Editing an antibody Fv against ClpS

The target is the ATP-dependent Clp protease adapter protein ClpS from Nitrospirota: MTPLLLPDTRIESREDSQIEQIPLYKIIFLNDDVTTMDFVVKILILVFKREKMTAVRLMLDVHHNGSAVVDVMPLEQAEFRQQQTHSMARKAGYPLRCIIEPA

The starting Fv, with heavy (H:) and light (L:) chains each numbered sequentially: VH: QVQLKQSDAELVKPGASVKISCKASGYTFTFFRMHWVKQKPEQGLDWIGYIQASNGETKYNEKFKDKVTLTADKSSSTASMHLNSLTSEDSAVYFCKRGGFGPTYWGQGTTLTVSS VL: DILMTQSHKFMSTSVGDRVSITCKASQDVGKMVAWYQQKPGRSPKVLIYSASTRYTGVPDRFTGSGSGTDFTLTISNVQSEDLTDYFCQQYLSEVRTFGVGTKLELK

Computed backbone of the complex, before any changes:
């Protein structure tokens, strides 16, 4: 007599039905004619906590492509980092800008 | 060393079109915008616009947007400014200028004379 | 557009004097102002950027100052080669604008 195995009727859909995706936003650095490569790397490390080699690659992407996505985060964090970037740049005498777009 | 070499002076008739070129050397051409500046005697410097050499994106001063077209050729490291429908008001010295600051970041200038 | 105003088209001075050339921006540009020298028949040459930073090799007699809207280029101990044109420029905006220039002449 073989015992009957009960099927598992529980579906693990709760995580999907309860996931509220926090909207994410791209932070995009724009190339300009004045901000030095070293300053862009500095911002990426200090403000965006990027590892040095990653910061250098992103900086080269900004220069090569005219712009690059440097990070992705929730809107409030993106706005804070944008303001911090602009404040630090203006104090250093650079017109560096970054913009925020939905991911 | 950064060097910008502009094309020779031009003498042209009203209504014609002209192309002024700027050949860049001594740096990575695609890393910087190329700006263009007009200078008439005793009227100072007018910024015309720039081109981002890597992707061809342009920004124009509104007063020149219908007069000027900027292009860049990555393979020859050459930026060009095309002026159309020339009038005597277009007679000036035109400079290319690389982004950033440095004494060699300006071309030598190209004199355009529009004369009937 | 950000208007850059140099109120004096001409200024007279003597060799050895101190002269100040002024430039006013129509709105706050922070410190994003450059000063250029231009000799006849030549392209402009940067002297000062970031309002007060001398470009490498520029003599100490050239001093830039100001922030916001009011900027000054001061030339101490004027030399004969300094008797030429000077322009301010803002670079906060992608739309660059220049002052009309100030010609420094022998008194």
């Amino acid at each position: 007599m073989t015992p009957l195995l009960l099927p598992d009727t529980r579906i693990e859909s709760r995580e999907d039905s309860q996931i509220e995706q926090i909207p994410l936003y791209k932070i995009i650095f724009l190339n300009d004619d004045v901000t030095t490569m070293d300053f862009v790397v500095k911002i990426l490390i200090l403000v965006f906590k990027r590892e040095k080699m990653t910061a250098v690659r992103l900086m080269l992407d900004v220069h090569h492509n005219g712009s690059a996505v440097v990070d992705v985060m929730p809107l409030e964090q993106a706005e804070f980092r944008q303001q911090q970037t602009h404040s630090m740049a203006r104090k250093a005498g650079y017109p560096l800008r970054c913009i925020i777009e939905p991911a | 060393q950064v060097q910008l070499k502009q094309s020779d002076a031009e003498l042209v008739k009203p209504g014609a079109s002209v192309k002024i070129s700027c050949k860049a050397s001594g740096y990575t051409f695609t890393f910087f915008r190329m700006h263009w500046v007009k200078q008439k005697p005793e009227q100072g410097l007018d910024w015309i616009g720039y081109i981002q050499a890597s992707n061809g994106e342009t920004k124009y001063n509104e007063k020149f947007k219908d007069k000027v077209t900027l292009t860049a050729d990555k393979s020859s490291s050459t930026a060009s400014m095309h002026l159309n429908s020339l009038t005597s008001e277009d007679s000036a010295v035109y400079f290319c200028k690389r982004g950033g600051f440095g004494p060699t970041y300006w071309g030598q200038g190209t004199t355009l004379t529009v004369s009937s | 557009d950000i208007l850059m105003t140099q109120s004096h088209k001409f200024m007279s001075t003597s060799v050895g004097d101190r002269v100040s050339i002024t430039c006013k921006a129509s709105q706050d540009v922070g410190k994003m102002v450059a000063w250029y020298q231009q000799k006849p028949g030549r392209s402009p040459k940067v002297l000062i950027y970031s309002a007060s930073t001398r470009y490498t090799g520029v003599p100490d007699r050239f001093t830039g100052s100001g922030s916001g809207t009011d900027f000054t280029l001061t030339i101490s101990n004027v030399q004969s080669e300094d008797l030429t044109d000077y322009f301010c420029q803002q670079y906060l905006s992608e739309v660059r604008t220049f002052g009309v220039g100030t010609k420094l002449e022998l008194k």

All structures here are computed rather than measured, so read every effect on binding as a prediction.

Trial 1 is H:Q52Y + L:S50G, and against the starting design it is predicted to be the stronger binder. In CDR-H2, the glutamine only rests against G66 (residues without a prefix are the target's). The tyrosine keeps that contact and hydrogen bonds to N31 and the H63 backbone. L:G50 in CDR-L2 stays peripheral, while L:Y91 gains a hydrogen bond to the G93 backbone. The reach of the new tyrosine's hydroxyl is a plausible explanation, though neither edit is tested alone. This variant becomes the template for further edits.

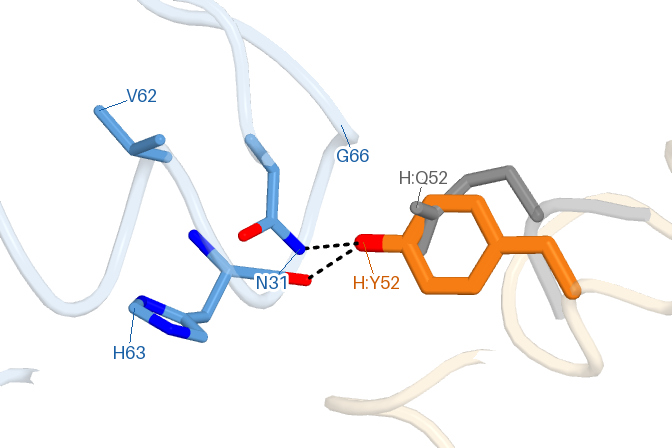
H:Q52Y beside N31, V62, H63 and G66, with the old side chain gray, the new one orange and target residues blue. The close-ups each come from a single predicted structure, whose polar contacts are dashed; the text counts only contacts that most of the models share.

Trial 2, L:T53R + L:S93N, is computed to be favorable for binding. The threonine in CDR-L2 makes no lasting contact, whereas the longer arginine lies against A92 and hydrogen bonds to its backbone, a natural partner for a guanidinium near a helix end. L:93 in CDR-L3 stays clear of the target either way. The contacts point to the arginine without isolating it, and both edits join the template.

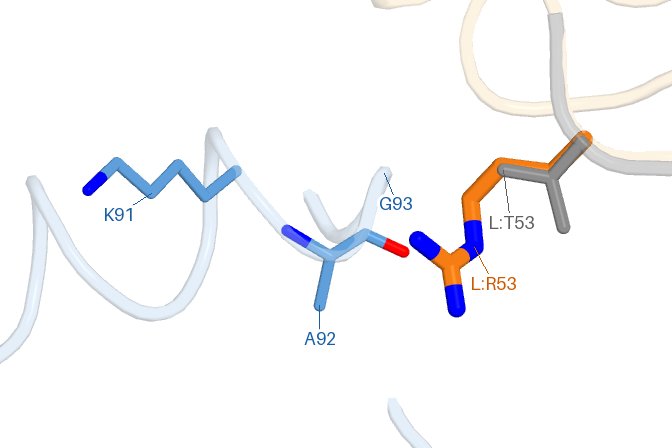
L:T53R beside K91, A92 and G93.

Trial 3 is H:R33G + L:M32W; think of it as a large downgrade to predicted binding. H:R33 in CDR-H1 forms a salt bridge with D33 and hydrogen bonds to the N31 backbone, while L:M32 in CDR-L1 lies across R90, G93, Y94 and P95. The variant cannot be placed reliably, so one can only infer that glycine sacrifices the charge pair or that tryptophan crowds its patch.

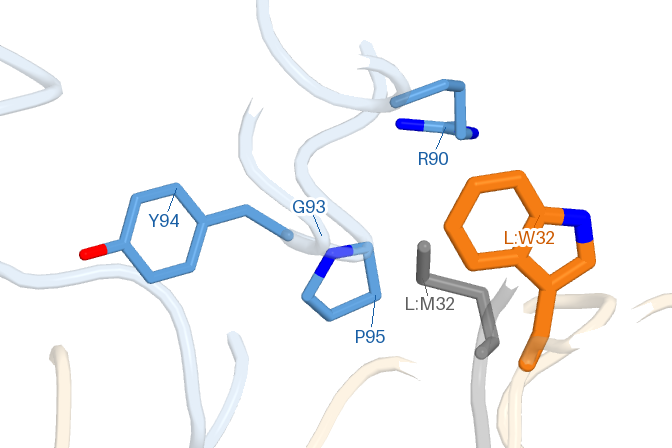
L:M32W with R90, G93, Y94 and P95.

In trial 4, the H:R33H + L:R53K variant is expected to bind far more weakly than the template. Histidine, shorter and mostly neutral, still touches D33 but loses the salt bridge and hydrogen bonds. Lysine likewise stays against A92 without bonding to its backbone. H:F31 also loses its backbone bond to N31, and H:Y52 leaves G66. Contact without the polar pairing seems a poor substitute.

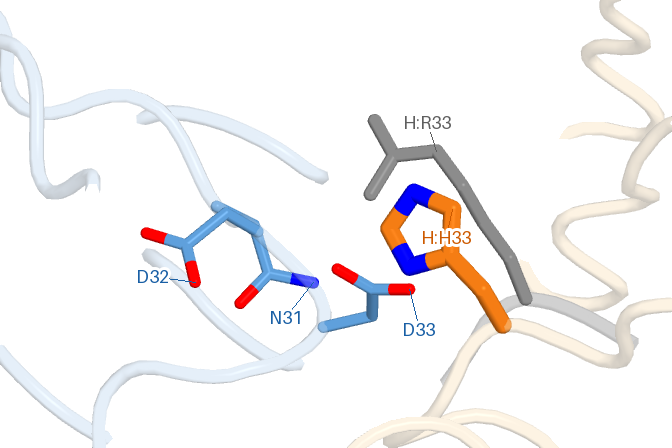
H:R33H with N31, D32 and D33.

Trial 5, H:R33K + L:R96A, is modeled as unfavorable. Lysine preserves the salt bridge to D33 but none of the arginine's other contacts, and alanine in CDR-L3 removes a glancing approach to D32 and V34. The Fv shifts: H:H35 and H:G100 engage D33, while H:F31 leaves M37 and L60 and moves its backbone bond from N31 to H63. Keeping a positive charge at H:33 is apparently not enough in this pair.

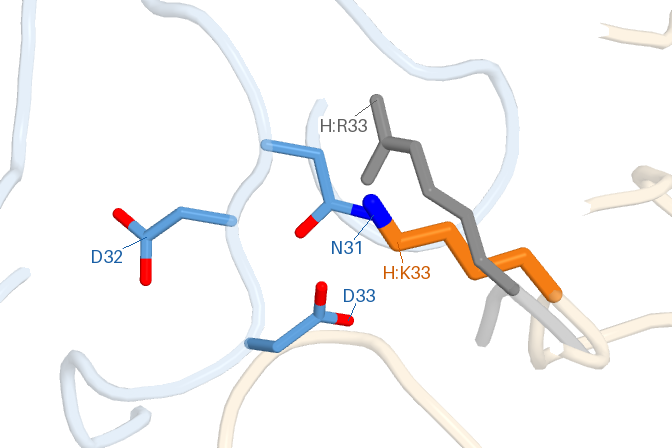
H:R33K near N31, D32 and D33, with the old binder laid onto the new pose.

Trial 6 brings H:F31M + L:M32A, a steep downgrade in the prediction. In the template, H:F31 of CDR-H1 contacts M37, L60, H63 and H64, and L:M32 covers the patch around Y94. No dependable complex emerges. Alanine is probably too small to cover that patch, but this trial cannot divide the blame.

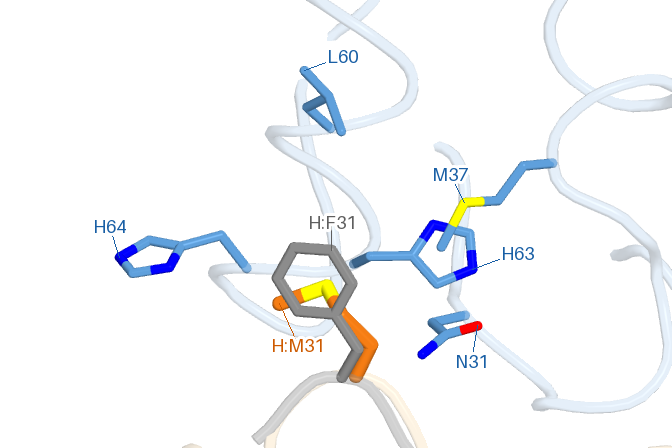
H:F31M near N31, M37, L60, H63 and H64, with the variant laid onto the earlier pose.

Trial 7, H:R33K + H:H35Y + L:R53M, gives a much weaker predicted binder than the template. This time the lysine keeps the hydrogen bonds to N31 and D33 but misses the salt bridge. H:Y35 in CDR-H1 only grazes D32 and D33, hardly more than the histidine does, and methionine touches A92 with no side-chain donor for its backbone. A new backbone bond from H:F31 to H63 seems not to repay these polar losses.

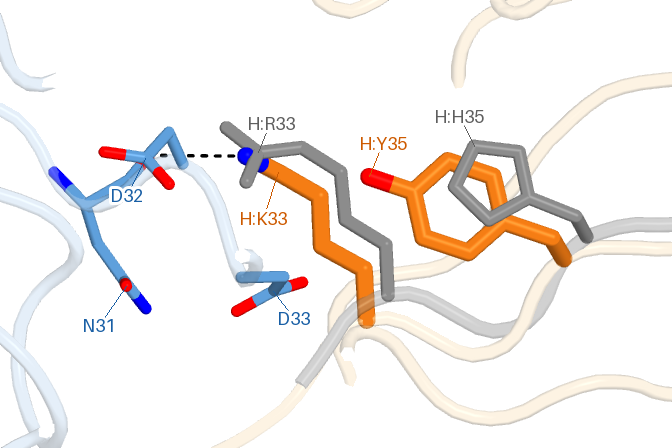
H:R33K + H:H35Y with N31, D32 and D33.

In trial 8, H:F101I + L:Y91R is computed to be strongly unfavorable. H:F101 in CDR-H3 and L:Y91 in CDR-L3 both lean on V34, and the tyrosine also meets P95 and bonds to the G93 backbone. The variant's placement is uncertain. Presumably a branched aliphatic chain and a charged one fit this nonpolar surface less well than the rings.

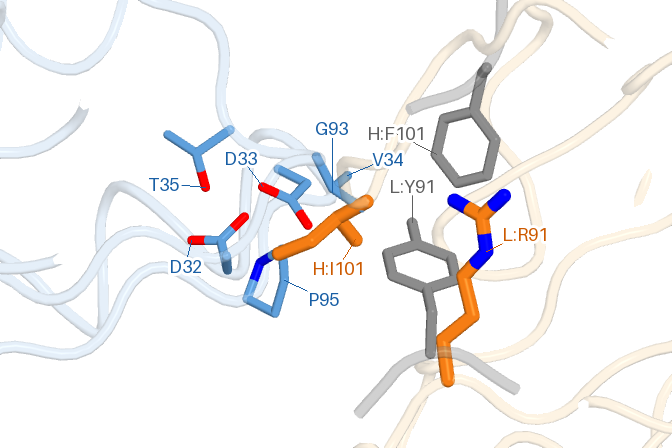
H:F101I + L:Y91R near V34, T35, G93 and P95, with the variant laid onto the earlier pose.

Trial 9 is H:F32K + L:M32I + L:Y49D, which amounts to a large downgrade in expected binding. H:F32 in CDR-H1 sits against D33, M37 and H63, whereas lysine merely brushes D33. Isoleucine retains the methionine's partners, and aspartate at framework position L:49 loses a faint contact with A92, G93 and Y94. L:L92 gains R90, but H:F31 leaves M37 and L60, and L:R53 lies less closely on A92. Trading rings for charges may be the main cost.

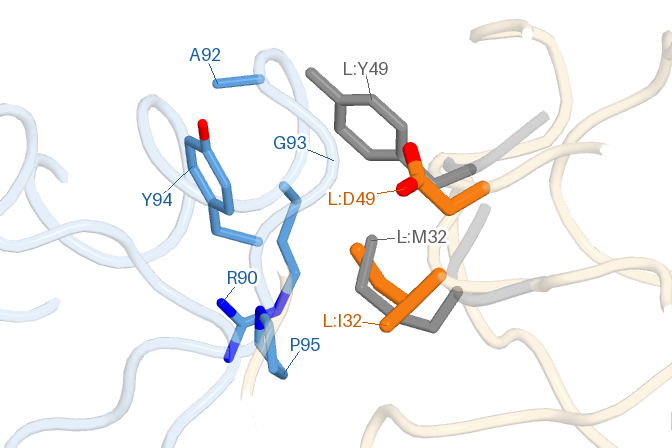
L:M32I + L:Y49D with R90, A92, G93, Y94 and P95.

Trial 10, H:Y52K + L:M32N, is predicted to bind far less well than the template. There is no trustworthy pose to inspect. Lysine is unlikely to reproduce the tyrosine's bonds to N31 and H63, and a short, polar asparagine seems ill suited to the rings of Y94 and P95.

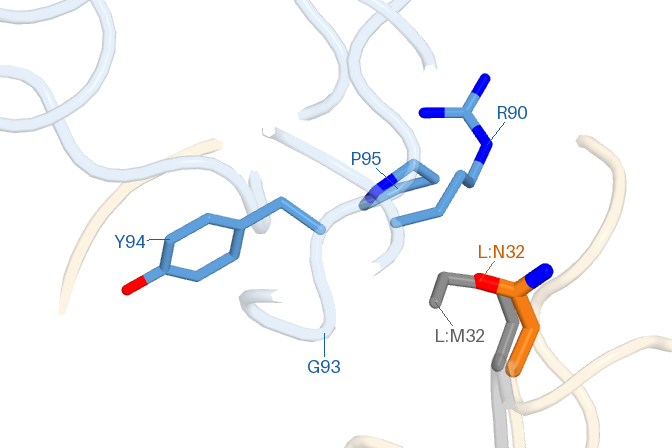
L:M32N near R90, G93, Y94 and P95, with the variant laid onto the earlier pose.

Trial 11, H:Y52K + L:Y49R, is highly unfavorable in the model, again without a reliable placement. L:Y49 only skims the target, whereas H:Y52 is firmly engaged. The lysine shared with trial 10 is the natural suspect, although its companion edit could do harm in each case.

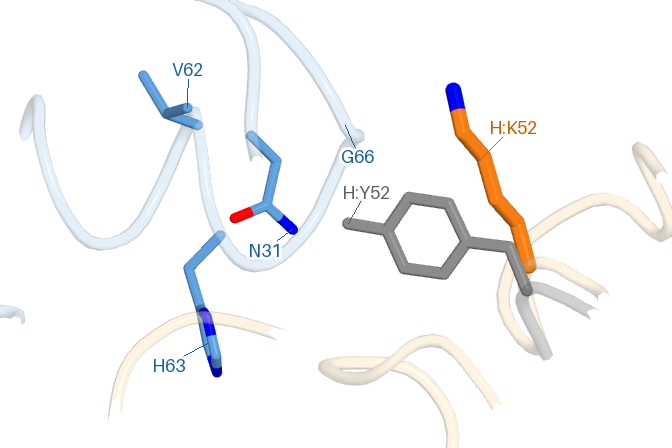
H:Y52K with N31, V62, H63 and G66.

Trial 12 is H:F32I + H:Y52L; count it as a downgrade to predicted binding. Isoleucine holds on to D33 and H63 but not M37, and neighboring H:F31 loses M37 and L60. Leucine gives up everything the tyrosine does at N31, H63 and G66. This suggests that hydrophobicity alone cannot replace the reach of the rings and the hydroxyl.

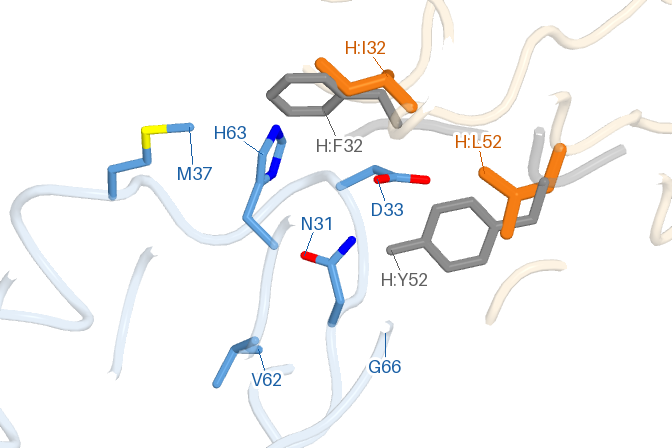
H:F32I + H:Y52L with N31, D33, M37, H63 and G66.

In trial 13, H:F101Y + L:R53Y is expected to be a much weaker binder than the template, still the design from trial 2. One edit adds a hydroxyl to the ring beside V34, and the other removes the arginine that bonds to the A92 backbone. Either could be costly, but without a credible pose the contacts cannot say which.

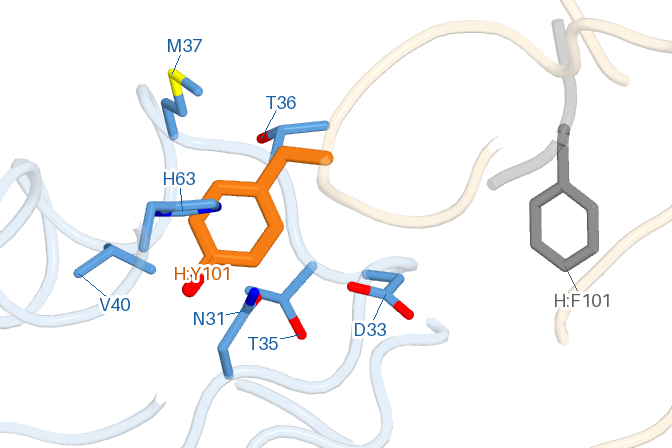
H:F101Y near N31, T35, M37, V40 and H63, with the variant laid onto the earlier pose.

Trial 14, H:F31M + H:E57N + L:L92D, is computed to be favorable. The methionine keeps H64, releases M37 and L60, and bonds through its backbone to H63 instead of N31. Neither H:N57 in CDR-H2 nor L:D92 in CDR-L3 holds a contact. H:H35 closes on D33, H:Y52 on N65 and H:S54 on H64, while H:R33 loses its hydrogen bonds and packing but keeps its salt bridge. These exchanges do not clearly explain the gain. Since H:F31M is tolerated here, suspicion for trial 6 falls more on L:M32A. All three edits enter the template.

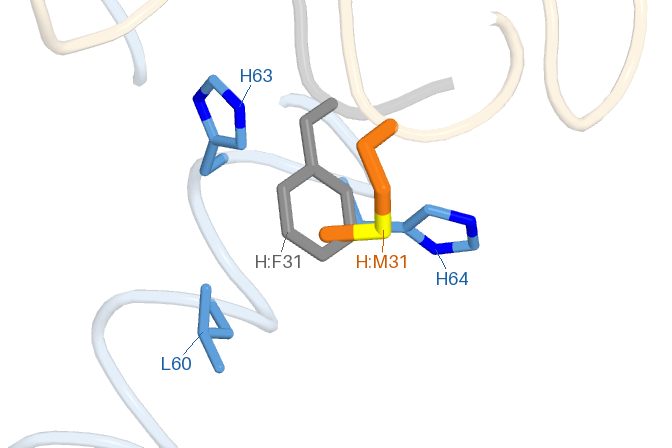
H:F31M near L60, H63 and H64, with the old binder laid onto the new pose.

Trial 15 is H:F32Y + L:V95P; think of it as an upgrade to modeled binding. The tyrosine meets M37 and H63 just as the phenylalanine does, and L:95 in CDR-L3 is off the target before and after. Proline might stiffen that loop, but the contacts offer no explanation. Both edits are carried forward.

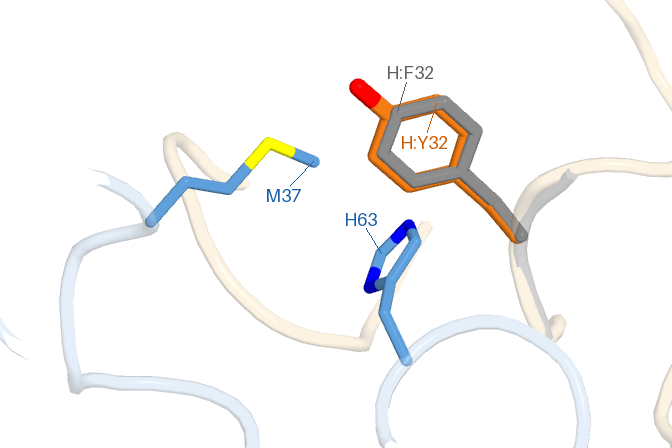
H:F32Y with M37 and H63.

In trial 16, H:Y52H + H:F101Y is predicted to bind far more weakly than the template. In this template H:F101 has left V34 for a pocket lined by M37, V40, M59, V62 and L96, with N31, D32, T35 and H63 also around it. Tyrosine occupies the same pocket and bonds to the L30 backbone, but loses L96 and the backbone bond to N31. Histidine at H:52 keeps only G66, dropping N31, H64 and N65. H:N55 gains a bond to the N65 backbone, while H:Y32 leaves M37 and L:R53 loses a bond to the K91 backbone. Burying a hydroxyl and shrinking the CDR-H2 ring may both contribute.

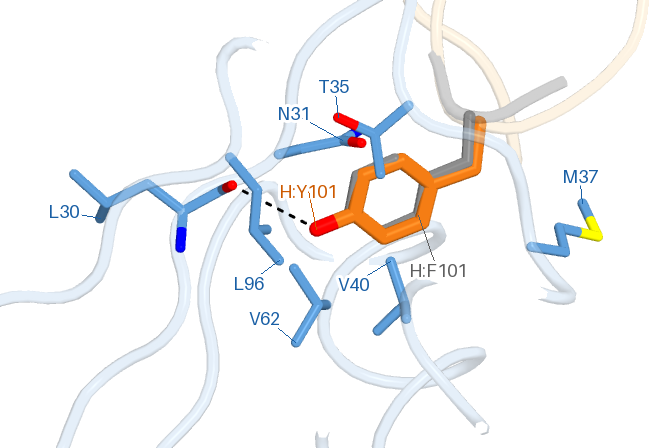
H:F101Y with L30, N31, T35, M37, V40, V62 and L96.

The best design overall comes from trial 15 and is predicted to bind far better than the start. It carries H:F31M + H:F32Y + H:Q52Y + H:E57N + L:S50G + L:T53R + L:L92D + L:S93N + L:V95P: VH: QVQLKQSDAELVKPGASVKISCKASGYTFTMYRMHWVKQKPEQGLDWIGYIYASNGNTKYNEKFKDKVTLTADKSSSTASMHLNSLTSEDSAVYFCKRGGFGPTYWGQGTTLTVSS VL: DILMTQSHKFMSTSVGDRVSITCKASQDVGKMVAWYQQKPGRSPKVLIYGASRRYTGVPDRFTGSGSGTDFTLTISNVQSEDLTDYFCQQYDNEPRTFGVGTKLELK

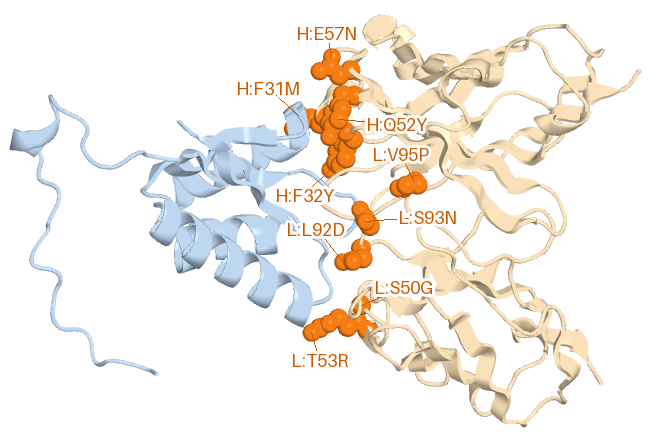
The final complex, with the target pale blue, the binder pale orange and side chains that differ from the start as orange spheres.

The predictions favor a binder that fills the hydrophobic pocket around V40 and M59 with phenylalanine at H:101, supported by CDR-H3 backbone bonds to the loop from N31 to T35. They favor surrounding D33 with arginines at H:33 and L:96 and histidine at H:35. Nearby, H:52 does best as a tyrosine reaching N31, and H:32 as an aromatic ring against M37 and H63, while H:31 need not be aromatic. Along R90 to P95, the preferred partners are a flexible methionine at L:32, tyrosines at L:49 and L:91, and an arginine at L:53 that donates hydrogen bonds to the target's backbone.

The predictions disfavor charges in place of the interface rings, a hydroxyl on H:101, and every replacement tried for H:R33, H:Y52, L:M32 and L:R53, even conservative ones. Because the edits always come in groups, each of these preferences is an inference from combinations.